# Side-chain changes in a nanobody against an MmcQ/YjbR family protein

The target is an MmcQ/YjbR family DNA-binding protein from Amycolatopsis suaedae.

Target sequence: MPTIDDVRDLSLALPDTTEGTHFRMPSFEVGGKHFAVVQKGKNRVLLYLAESDGRSAIAKDPQAVSESIRRDKWEGVWVDLSSVKAPTLKKLVTLAHKTKSG

Starting nanobody, numbered sequentially and not by an antibody scheme: QVQLQESGGGLVQAGGSLRLSCAASGTFSRIYYMGWYRQAPGKERELVASIEIGKPIKYADSVKGRFTISRDNAKNTVYLQMNSLKPEDTAVYYCAVDVRLVDEPDYIYEYWGQGTQVTVSS

Here is the predicted structure of the unmutated complex.
Amino acid sequence: MPTIDDVRDLSLALPDTTEGTHFRMPSFEVGGKHFAVVQKGKNRVLLYLAESDGRSAIAKDPQAVSESIRRDKWEGVWVDLSSVKAPTLKKLVTLAHKTKSG
Amino acid sequence: QVQLQESGGGLVQAGGSLRLSCAASGTFSRIYYMGWYRQAPGKERELVASIEIGKPIKYADSVKGRFTISRDNAKNTVYLQMNSLKPEDTAVYYCAVDVRLVDEPDYIYEYWGQGTQVTVSS
């Protein structure tokens, strides 16, 4: 099972990534934009994917990946670290970083 | 953990006024956002007005100059004063809030009210 440390390691291995905080949660940022935010108390990570990518990820792994909507607008996906497989986590973290690198 | 109590809806003639209230209660330490949304039959829910910490108050173009949002921090209550009401303002009005919960302070959670009906007759 992937861990919060695995999220950190995967994120910091990506180009121009820095570690910060977002509302007291660890965050990983590229170009001043967070692409991943860890909620330790729920053992999950919020990944800021584009809606089409997020919907695809949910369809492929609905047990581990779920939508995050705020005020009726797409935010990204929650990835449950207790359920997700390591290759899936790596793919989605990388995709979130790419989404925010533009 | 959080309850929203909406009140103030009803039936009113065009040109009339209503004041909506939404009181937040529960085990939260801070409110970051309070807003009013509305949904007319067959339409998507839309923002009417909102107050967010660190940002200007927002209004939908269709209500500017007629509606005023305000809040009472001591009562954790948001209000929507609706003047010069039109039949097209007929909708279910919902209150939404973003809060930090006392027992889960590492995330900002969103809650919605059950909605209150506003009907404006011509």
């Amino acid at each position: 099972m992937p861990t919060i440390d695995d999220v950190r390691d995967l994120s910091l291995a990506l180009p121009d990534t820095t570690e910060g905080t977002h509302f007291r949660m660890p965050s990983f940022e590229v170009g001043g934009k967070h692409f991943a935010v860890v909620q330790k108390g729920k053992n999950r990570v919020l990944l800021y994917l584009a809606e089409s990518d997020g919907r695809s990820a949910i369809a492929k792994d609905p047990q581990a990946v779920s939508e995050s909507i705020r005020r009726d607008k797409w935010e990204g996906v929650w990835v449950d670290l207790s359920s997700v497989k390591a290759p899936t986590l790596k793919k989605l973290v990388t995709l979130a970083h790419k989404t925010k690198s533009g | 953990q959080v309850q929203l109590q909406e009140s103030g809806g009803g039936l009113v003639q065009a040109g009339g006024s209503l004041r909506l209230s939404c009181a937040a209660s529960g085990t939260f330490s801070r409110i970051y956002y309070m807003g009013w949304y509305r949904q007319a039959p067959g339409k998507e829910r839309e923002l009417v007005a909102s107050i967010e910490i660190g940002k200007p108050i927002k209004y939908a173009d269709s209500v500017k100059g007629r509606f005023t949002i305000s809040r009472d921090n001591a009562k954790n209550t948001v209000y929507l004063q609706m003047n010069s009401l039109k039949p097209e303002d007929t909708a279910v009005y919902y209150c939404a809030v973003d809060v930090r919960l006392v027992d889960e302070p590492d995330y900002i959670y969103e809650y919605w009210g059950q909605g209150t009906q506003v009907t404006v007759s011509s």

Every structure and outcome below reflects a computed view of the interface, and none is a lab measurement.

## 1. Glutamate in place of Arg100

The way I see it, glutamate in place of Arg100 is a non-event for predicted binding. In the starting design, this CDR3 arginine lies against the target's Arg24, putting two positive charges side by side. Glutamate turns that pairing into a salt bridge and also touches the target's Phe23.

That sounds like it should help, and the contacts don't explain why it fails to. Possibly an exposed salt bridge only repays the cost of stripping water from the charges. The starting design remains the incumbent.

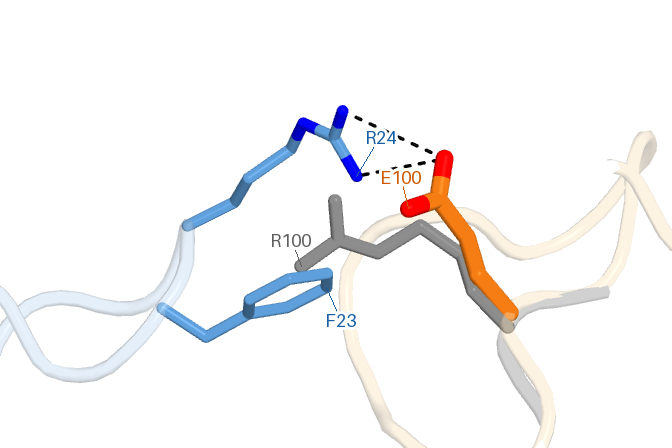
Glutamate in place of Arg100, with the old side chain in gray, the new one in orange, and the target's Phe23 and Arg24 in blue. Each close-up shows one of several predicted models, with close polar atoms joined by dashes; some don't hold up in repeat predictions, and the text doesn't count them.

## 2. Lysine in place of Arg100

In terms of modelled binding, lysine in place of Arg100 is a step backward from the incumbent. The variant has no reliably placed complex, so there are no new contacts to read. My guess is that lysine keeps the unwelcome charge near the target's Arg24 while giving up the flat guanidinium group that can stack against it. Arg100 stays.

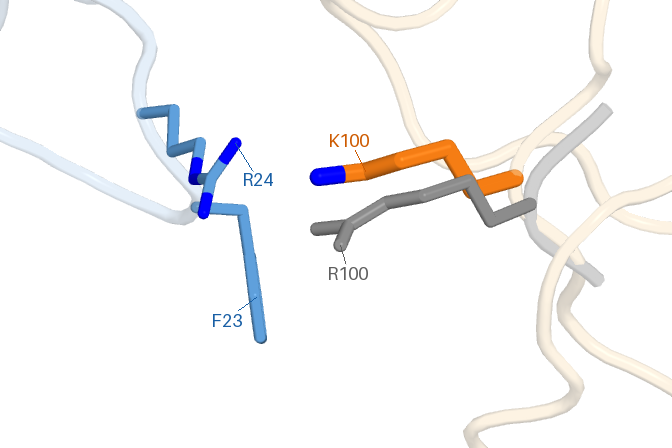
Lysine in place of Arg100, near the target's Phe23 and Arg24.

## 3. Valine in place of Ala96

The variant with valine in place of Ala96 is predicted to bind the target better. Alanine, at the base of CDR3, makes no consistent contact, whereas valine reaches the target's Arg71.

The binder's Tyr33, Tyr37, Asp98 and Glu110 already surround that arginine. Two extra methyl groups plausibly fill a gap beside it, since arginine offers surface for packing as well as a charge. This variant becomes the incumbent.

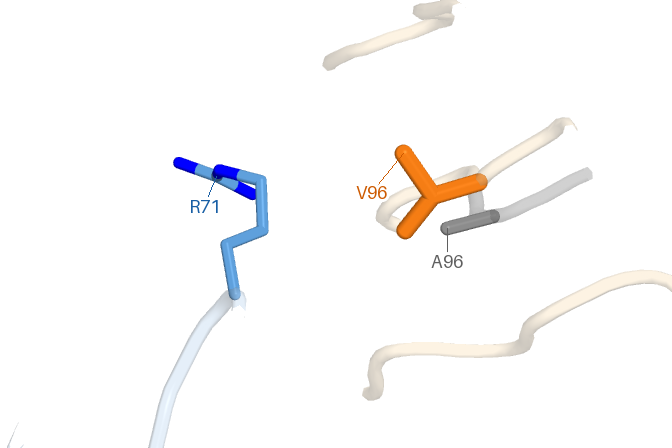
Valine in place of Ala96, beside the target's Arg71.

## 4. Isoleucine in place of Asp98

The binder gets isoleucine in place of Asp98, and the computed outcome is a steep decline in binding. Asp98, in CDR3, forms salt bridges with both Arg70 and Arg71 of the target. With isoleucine, the complex can't be modelled with confidence.

A hydrocarbon side chain can replace neither bridge, so the likely trouble is two neighbouring arginines left without their shared counter-charge. Asp98 is kept.

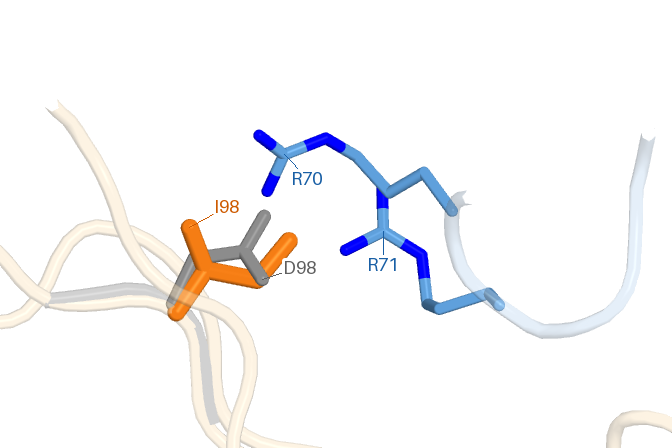
Isoleucine in place of Asp98, laid onto the incumbent's pose, with the target's Arg70 and Arg71.

## 5. Leucine in place of Tyr107

With leucine in place of Tyr107, predicted binding suffers badly. This CDR3 tyrosine rests on the target's Met25, Gln39 and Trp78 and hydrogen bonds to its Arg70. The leucine variant yields no dependable binding geometry.

Leucine is hydrophobic, but it is shorter and has neither a flat ring nor a hydroxyl. I infer that this patch needs more than a greasy side chain. The incumbent keeps Tyr107.

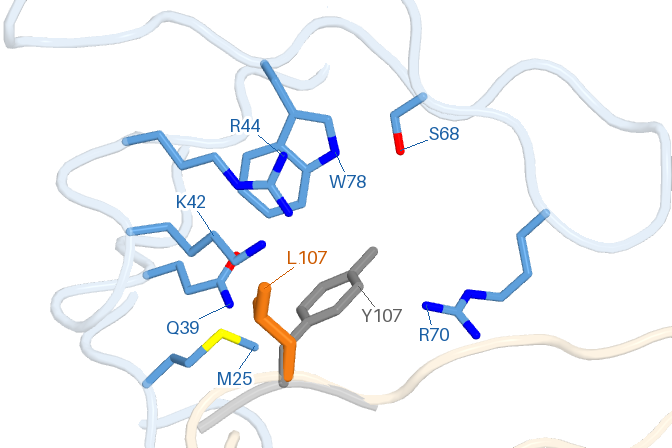
Leucine in place of Tyr107, superimposed on the incumbent's pose, among the target's Met25, Gln39, Arg70 and Trp78.

## 6. Proline in place of Arg100

As I read the prediction, proline in place of Arg100 is a gain for binding. The positive charge next to the target's Arg24 disappears, and the proline ring settles against its Phe23. Elsewhere, the backbone of the binder's Pro105 gains a hydrogen bond to Arg24, and the binder's Glu110 gains a salt bridge with the target's Arg71.

Glutamate also removed the repulsion and reached Phe23, without benefit, so those effects probably aren't the whole story. Proline's restricted backbone may hold CDR3 in a shape that suits the target. Pro100 joins Val96 in the incumbent.

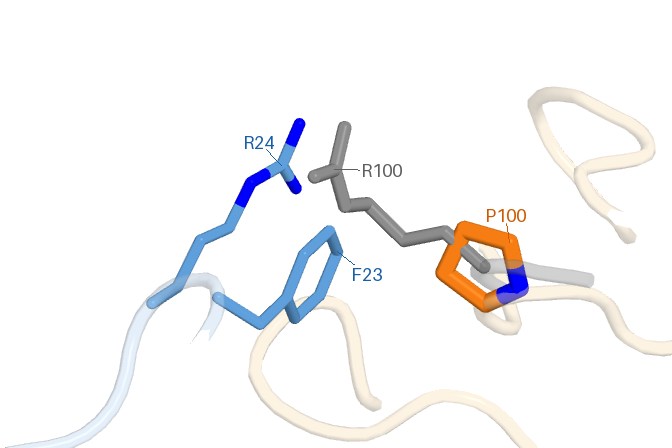
Proline in place of Arg100, with the target's Phe23 and Arg24.

## 7. Leucine in place of Tyr33

For expected binding, leucine in place of Tyr33 is neither a gain nor a loss relative to the incumbent. The CDR1 tyrosine leans on the target's Arg71, while leucine only grazes it. With several other binder residues around that arginine, this particular ring seems dispensable. The change brings no advantage, so Tyr33 stays.

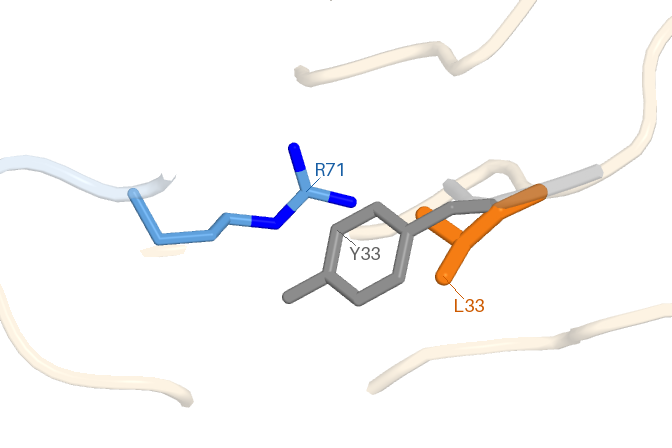
Leucine in place of Tyr33, next to the target's Arg71.

## 8. Glycine in place of Pro100

The variant with glycine in place of Pro100 is modelled as binding far worse. Proline's contact with the target's Phe23 goes, and glycine makes no lasting contact of its own. Further along the loop, the binder's Pro105 loses its backbone hydrogen bond to the target's Arg24, and the binder's Asp106 loses both its hydrogen bond and its packing with the target's Gln39.

Losses several residues away suggest that glycine, with its very flexible backbone, lets the loop slip out of shape. Pro100 is retained.

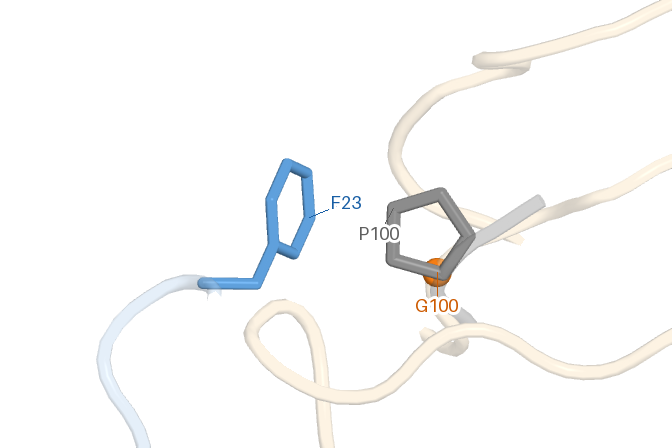
Glycine in place of Pro100, shown with the target's Phe23.

## 9. Leucine in place of Ile108

The change here is leucine in place of Ile108, and the predicted result is an improvement in binding. Both CDR3 residues sit against the target's Phe23 and make a backbone hydrogen bond to its Arg70. What is new is a hydrogen bond from the binder's Tyr32, in CDR1, to the target's Arg24.

Moving the side-chain branch one carbon outward may ease the fit around Phe23 and let CDR1 engage, though the contacts at position 108 alone don't show why. Leu108 is carried forward with Val96 and Pro100.

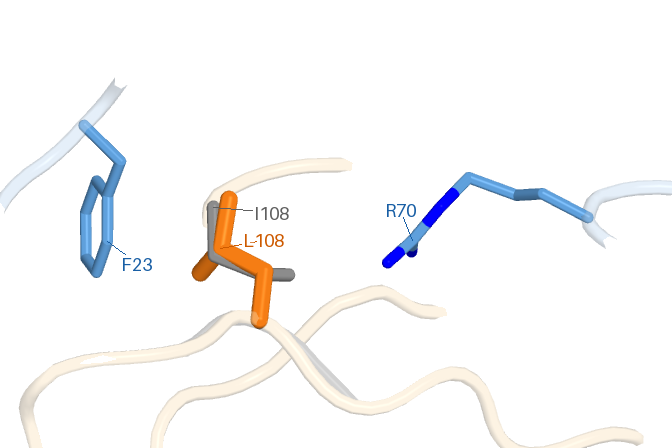
Leucine in place of Ile108, with the target's Phe23 and Arg70.

## 10. Histidine in place of Asp106

As for histidine in place of Asp106, computed binding suffers heavily. The CDR3 aspartate nestles against the target's Gln39, hydrogen bonds to it, and also bonds to the backbone of the target's Gly41. Histidine does none of this and lies against the target's Arg24 instead.

A carboxylate is well suited to accepting hydrogen bonds from amide groups, and a bulkier, mostly neutral ring apparently can't take over the job. Asp106 stays.

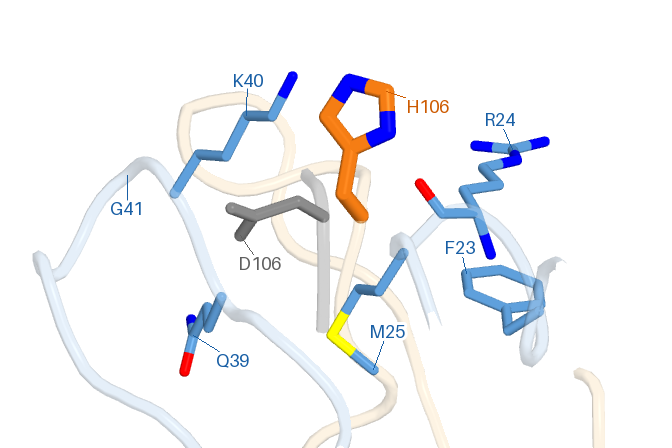
Histidine in place of Asp106, with target residues including Arg24, Gln39 and Gly41.

## 11. Arginine in place of Tyr107

To my eye, arginine in place of Tyr107 is a large loss for predicted binding. Arginine is long enough to cover the target's Met25, Gln39 and Trp78, as tyrosine does. However, the hydrogen bond to the target's Arg70 is gone, and a positive charge now sits close to both that residue and the target's Arg44.

Repulsion probably outweighs the packing that survives. Touching the same residues is no guarantee of an equally good interaction, and the incumbent stands.

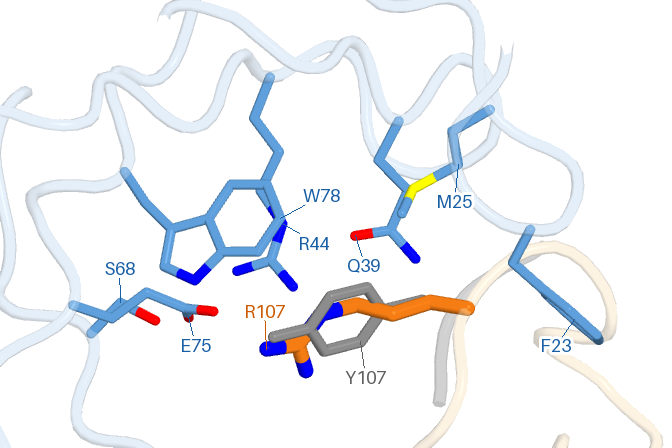
Arginine in place of Tyr107, among the target's Met25, Gln39, Arg44 and Trp78.

## 12. Alanine in place of Pro100

In modelled binding, alanine in place of Pro100 comes out about level with the incumbent. Alanine only brushes the target's Phe23, where proline makes fuller contact.

This suggests that the Phe23 contact matters little here and that the proline ring isn't essential. Alanine and proline are both compact, uncharged and less flexible than glycine, which may be what the position needs. The incumbent keeps Pro100.

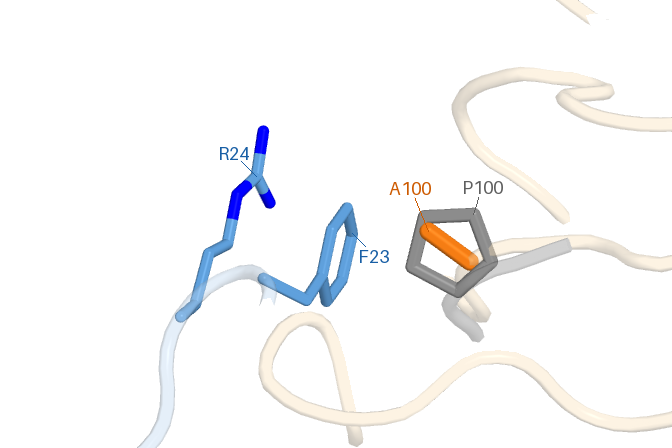
Alanine in place of Pro100, near the target's Phe23 and Arg24.

## 13. Glutamate in place of Asp106

The variant with glutamate in place of Asp106 is expected to bind about as well as the incumbent. Glutamate gives up the hydrogen bond to the target's Gln39 but still lies against it, and now touches Met25 too. It keeps the bond to the target's backbone at Gly41 and adds one at Lys40.

Set beside the histidine result, this points to a carboxylate at that target loop as the important feature, with some latitude in length. Asp106 remains.

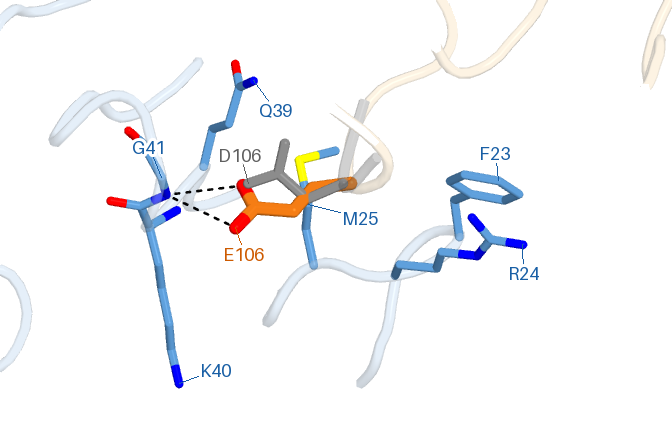
Glutamate in place of Asp106, with target residues including Met25, Gln39, Lys40 and Gly41.

## 14. Glycine in place of Tyr107

Put glycine in place of Tyr107, and predicted binding declines sharply. Tyrosine's packing and hydrogen bond give way to glancing contact with the target's Phe23 and Gln39. Its binder neighbours are affected too: Asp106 stops packing against Gln39, while Leu108 loses its backbone hydrogen bond to the target's Arg70 and Glu110 its packing there.

A new bond from Asp106 to the target's Lys40 backbone doesn't compensate. Tyr107 looks like an anchor that seats the residues around it, and it is kept.

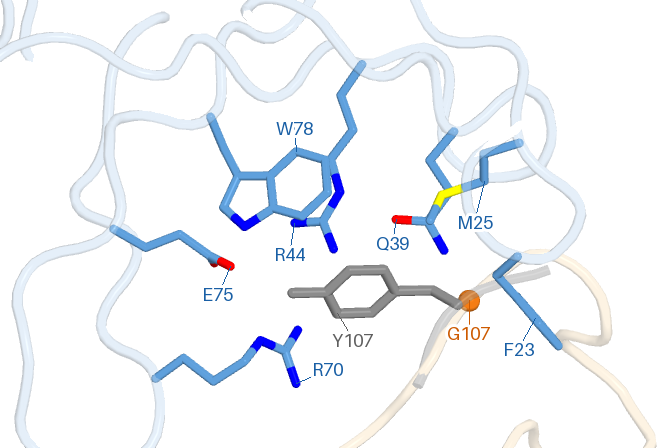
Glycine in place of Tyr107, with target residues including Phe23, Met25, Gln39, Arg70 and Trp78.

## 15. Valine in place of Tyr109

When it comes to valine in place of Tyr109, modelled binding suffers greatly. This CDR3 tyrosine hydrogen bonds to the target's Gln39, whereas valine finds no stable partner. The binder's Glu104 loses its salt bridge and packing with the target's Lys42 and engages nearby Gly41 instead. The binder's Pro100 leaves the target's Phe23, and the binder's Asp106 picks up contact with the target's Arg24.

I take this as a rearrangement of the loop, which would cost more than one hydrogen bond. Tyr109 stays.

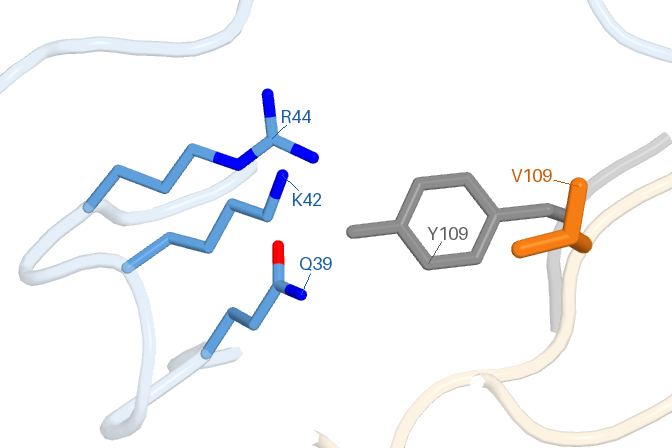
Valine in place of Tyr109, with the target's Gln39, Lys42 and Arg44.

## 16. Tryptophan in place of Val96

The way I read it, tryptophan in place of Val96 is a major loss for computed binding. Tryptophan still contacts the target's Arg71, but the binder's Tyr33 no longer does.

Weakening that contact with leucine at position 33 was harmless, so its loss hardly explains the result. More likely, the indole overfills a space that alanine underfills and valine fits. Val96 is retained.

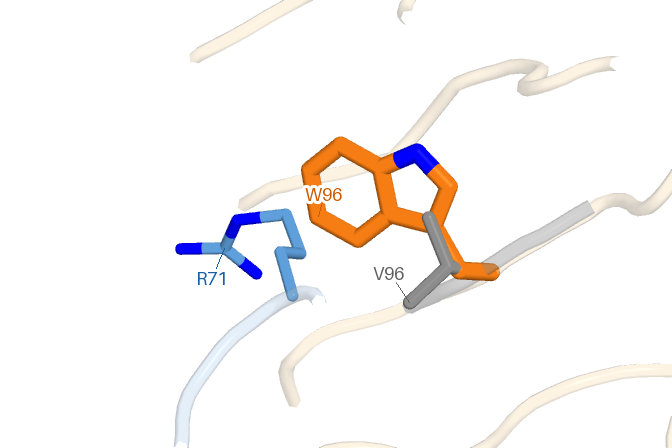
Tryptophan in place of Val96, beside the target's Arg71.

## 17. Glutamate in place of Asp98

In terms of predicted binding, glutamate in place of Asp98 is a step down from the incumbent. Both salt bridges to the target's Arg70 and Arg71 survive. The binder even gains a bridge from Glu52 to Arg71 and a contact from Trp112 to the target's Asp72. Against that, the binder's Tyr37 and Val96 lose their hold on Arg71, and its Tyr107 loses the hydrogen bond to Arg70.

The extra methylene seems to move the arginines away from their other partners, so reach matters here as well as charge. Asp98 stays.

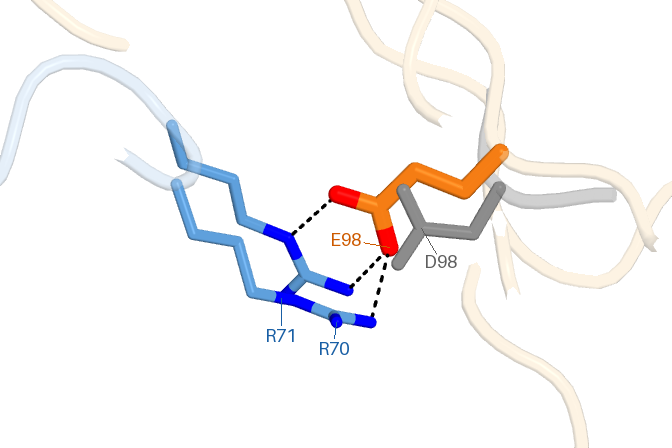
Glutamate in place of Asp98, with the target's Arg70 and Arg71.

## 18. Glutamine in place of Tyr109

The variant with glutamine in place of Tyr109 is predicted to bind worse. Glutamine can form hydrogen bonds, yet it neither reproduces tyrosine's bond to the target's Gln39 nor holds any other contact. The binder's Asp106 also loses its packing on Gln39, and a new salt bridge from framework Glu44 to the target's Lys73 doesn't make up the difference.

Together with valine, this suggests the position depends on tyrosine's length and rigidity. The incumbent is unchanged.

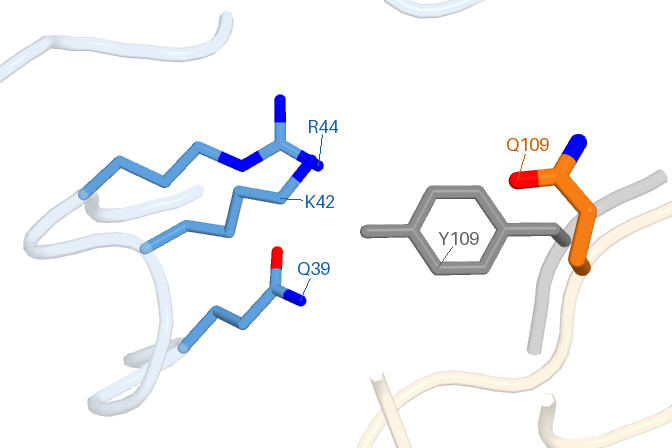
Glutamine in place of Tyr109, near the target's Gln39, Lys42 and Arg44.

## 19. Tryptophan in place of Tyr33

The binder takes tryptophan in place of Tyr33, and the expected outcome is a decline in binding. Both rings rest on the target's Arg71, so the contacts don't account for the difference. Since the smaller leucine is tolerated, excess bulk is a reasonable guess. Tyr33 is kept.

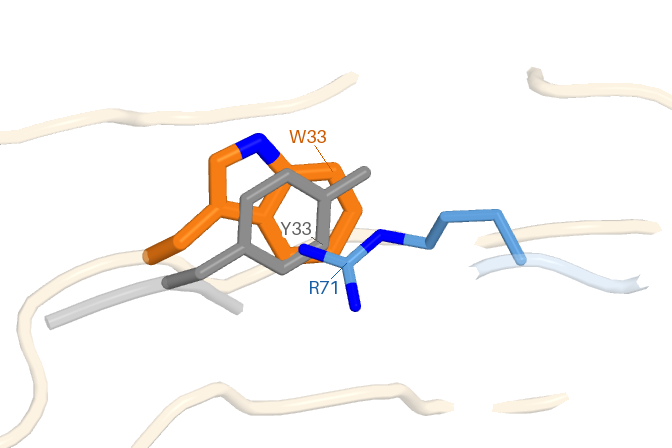
Tryptophan in place of Tyr33, next to the target's Arg71.

## The resulting design

The best design overall is variant 9, with valine in place of Ala96, proline in place of Arg100 and leucine in place of Ile108. It is predicted to bind far better than the starting nanobody, and its interface is modelled with confidence.

Final sequence: QVQLQESGGGLVQAGGSLRLSCAASGTFSRIYYMGWYRQAPGKERELVASIEIGKPIKYADSVKGRFTISRDNAKNTVYLQMNSLKPEDTAVYYCVVDVPLVDEPDYLYEYWGQGTQVTVSS

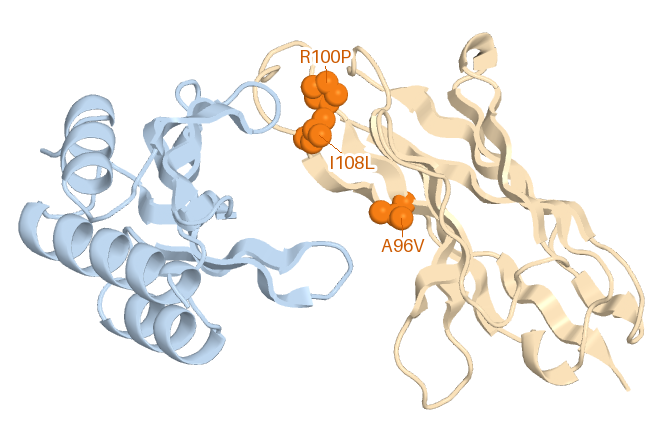
The whole final complex, with the target in pale blue, the binder in pale orange, and the side chains that differ from the start as orange spheres.

## What this target wants from a binder

The predictions favor a binder that encloses the target's Arg70 and Arg71 with negative charge and snug packing. The binder's Asp98 bridges both, and even glutamate is a poorer fit. Valine suits position 96, while position 33 accepts tyrosine or leucine. Tryptophan is best avoided at both. The binder's Tyr37, Glu110 and Trp112 also contact Arg71, though no variant tests them.

Around the target's Met25, Gln39 and Trp78, the preference is for tyrosine at binder position 107, where leucine, arginine and glycine all fare far worse. Position 109 favors tyrosine over valine or glutamine for reaching Gln39. Position 106 takes either acidic residue against the target's Gly41 backbone, but not histidine.

Near the target's Phe23 and Arg24, the predictions favor leucine over isoleucine at binder position 108, and proline or alanine at 100. Glycine and positive side chains are the ones to avoid at 100, and simply reversing the charge there brings no predicted gain.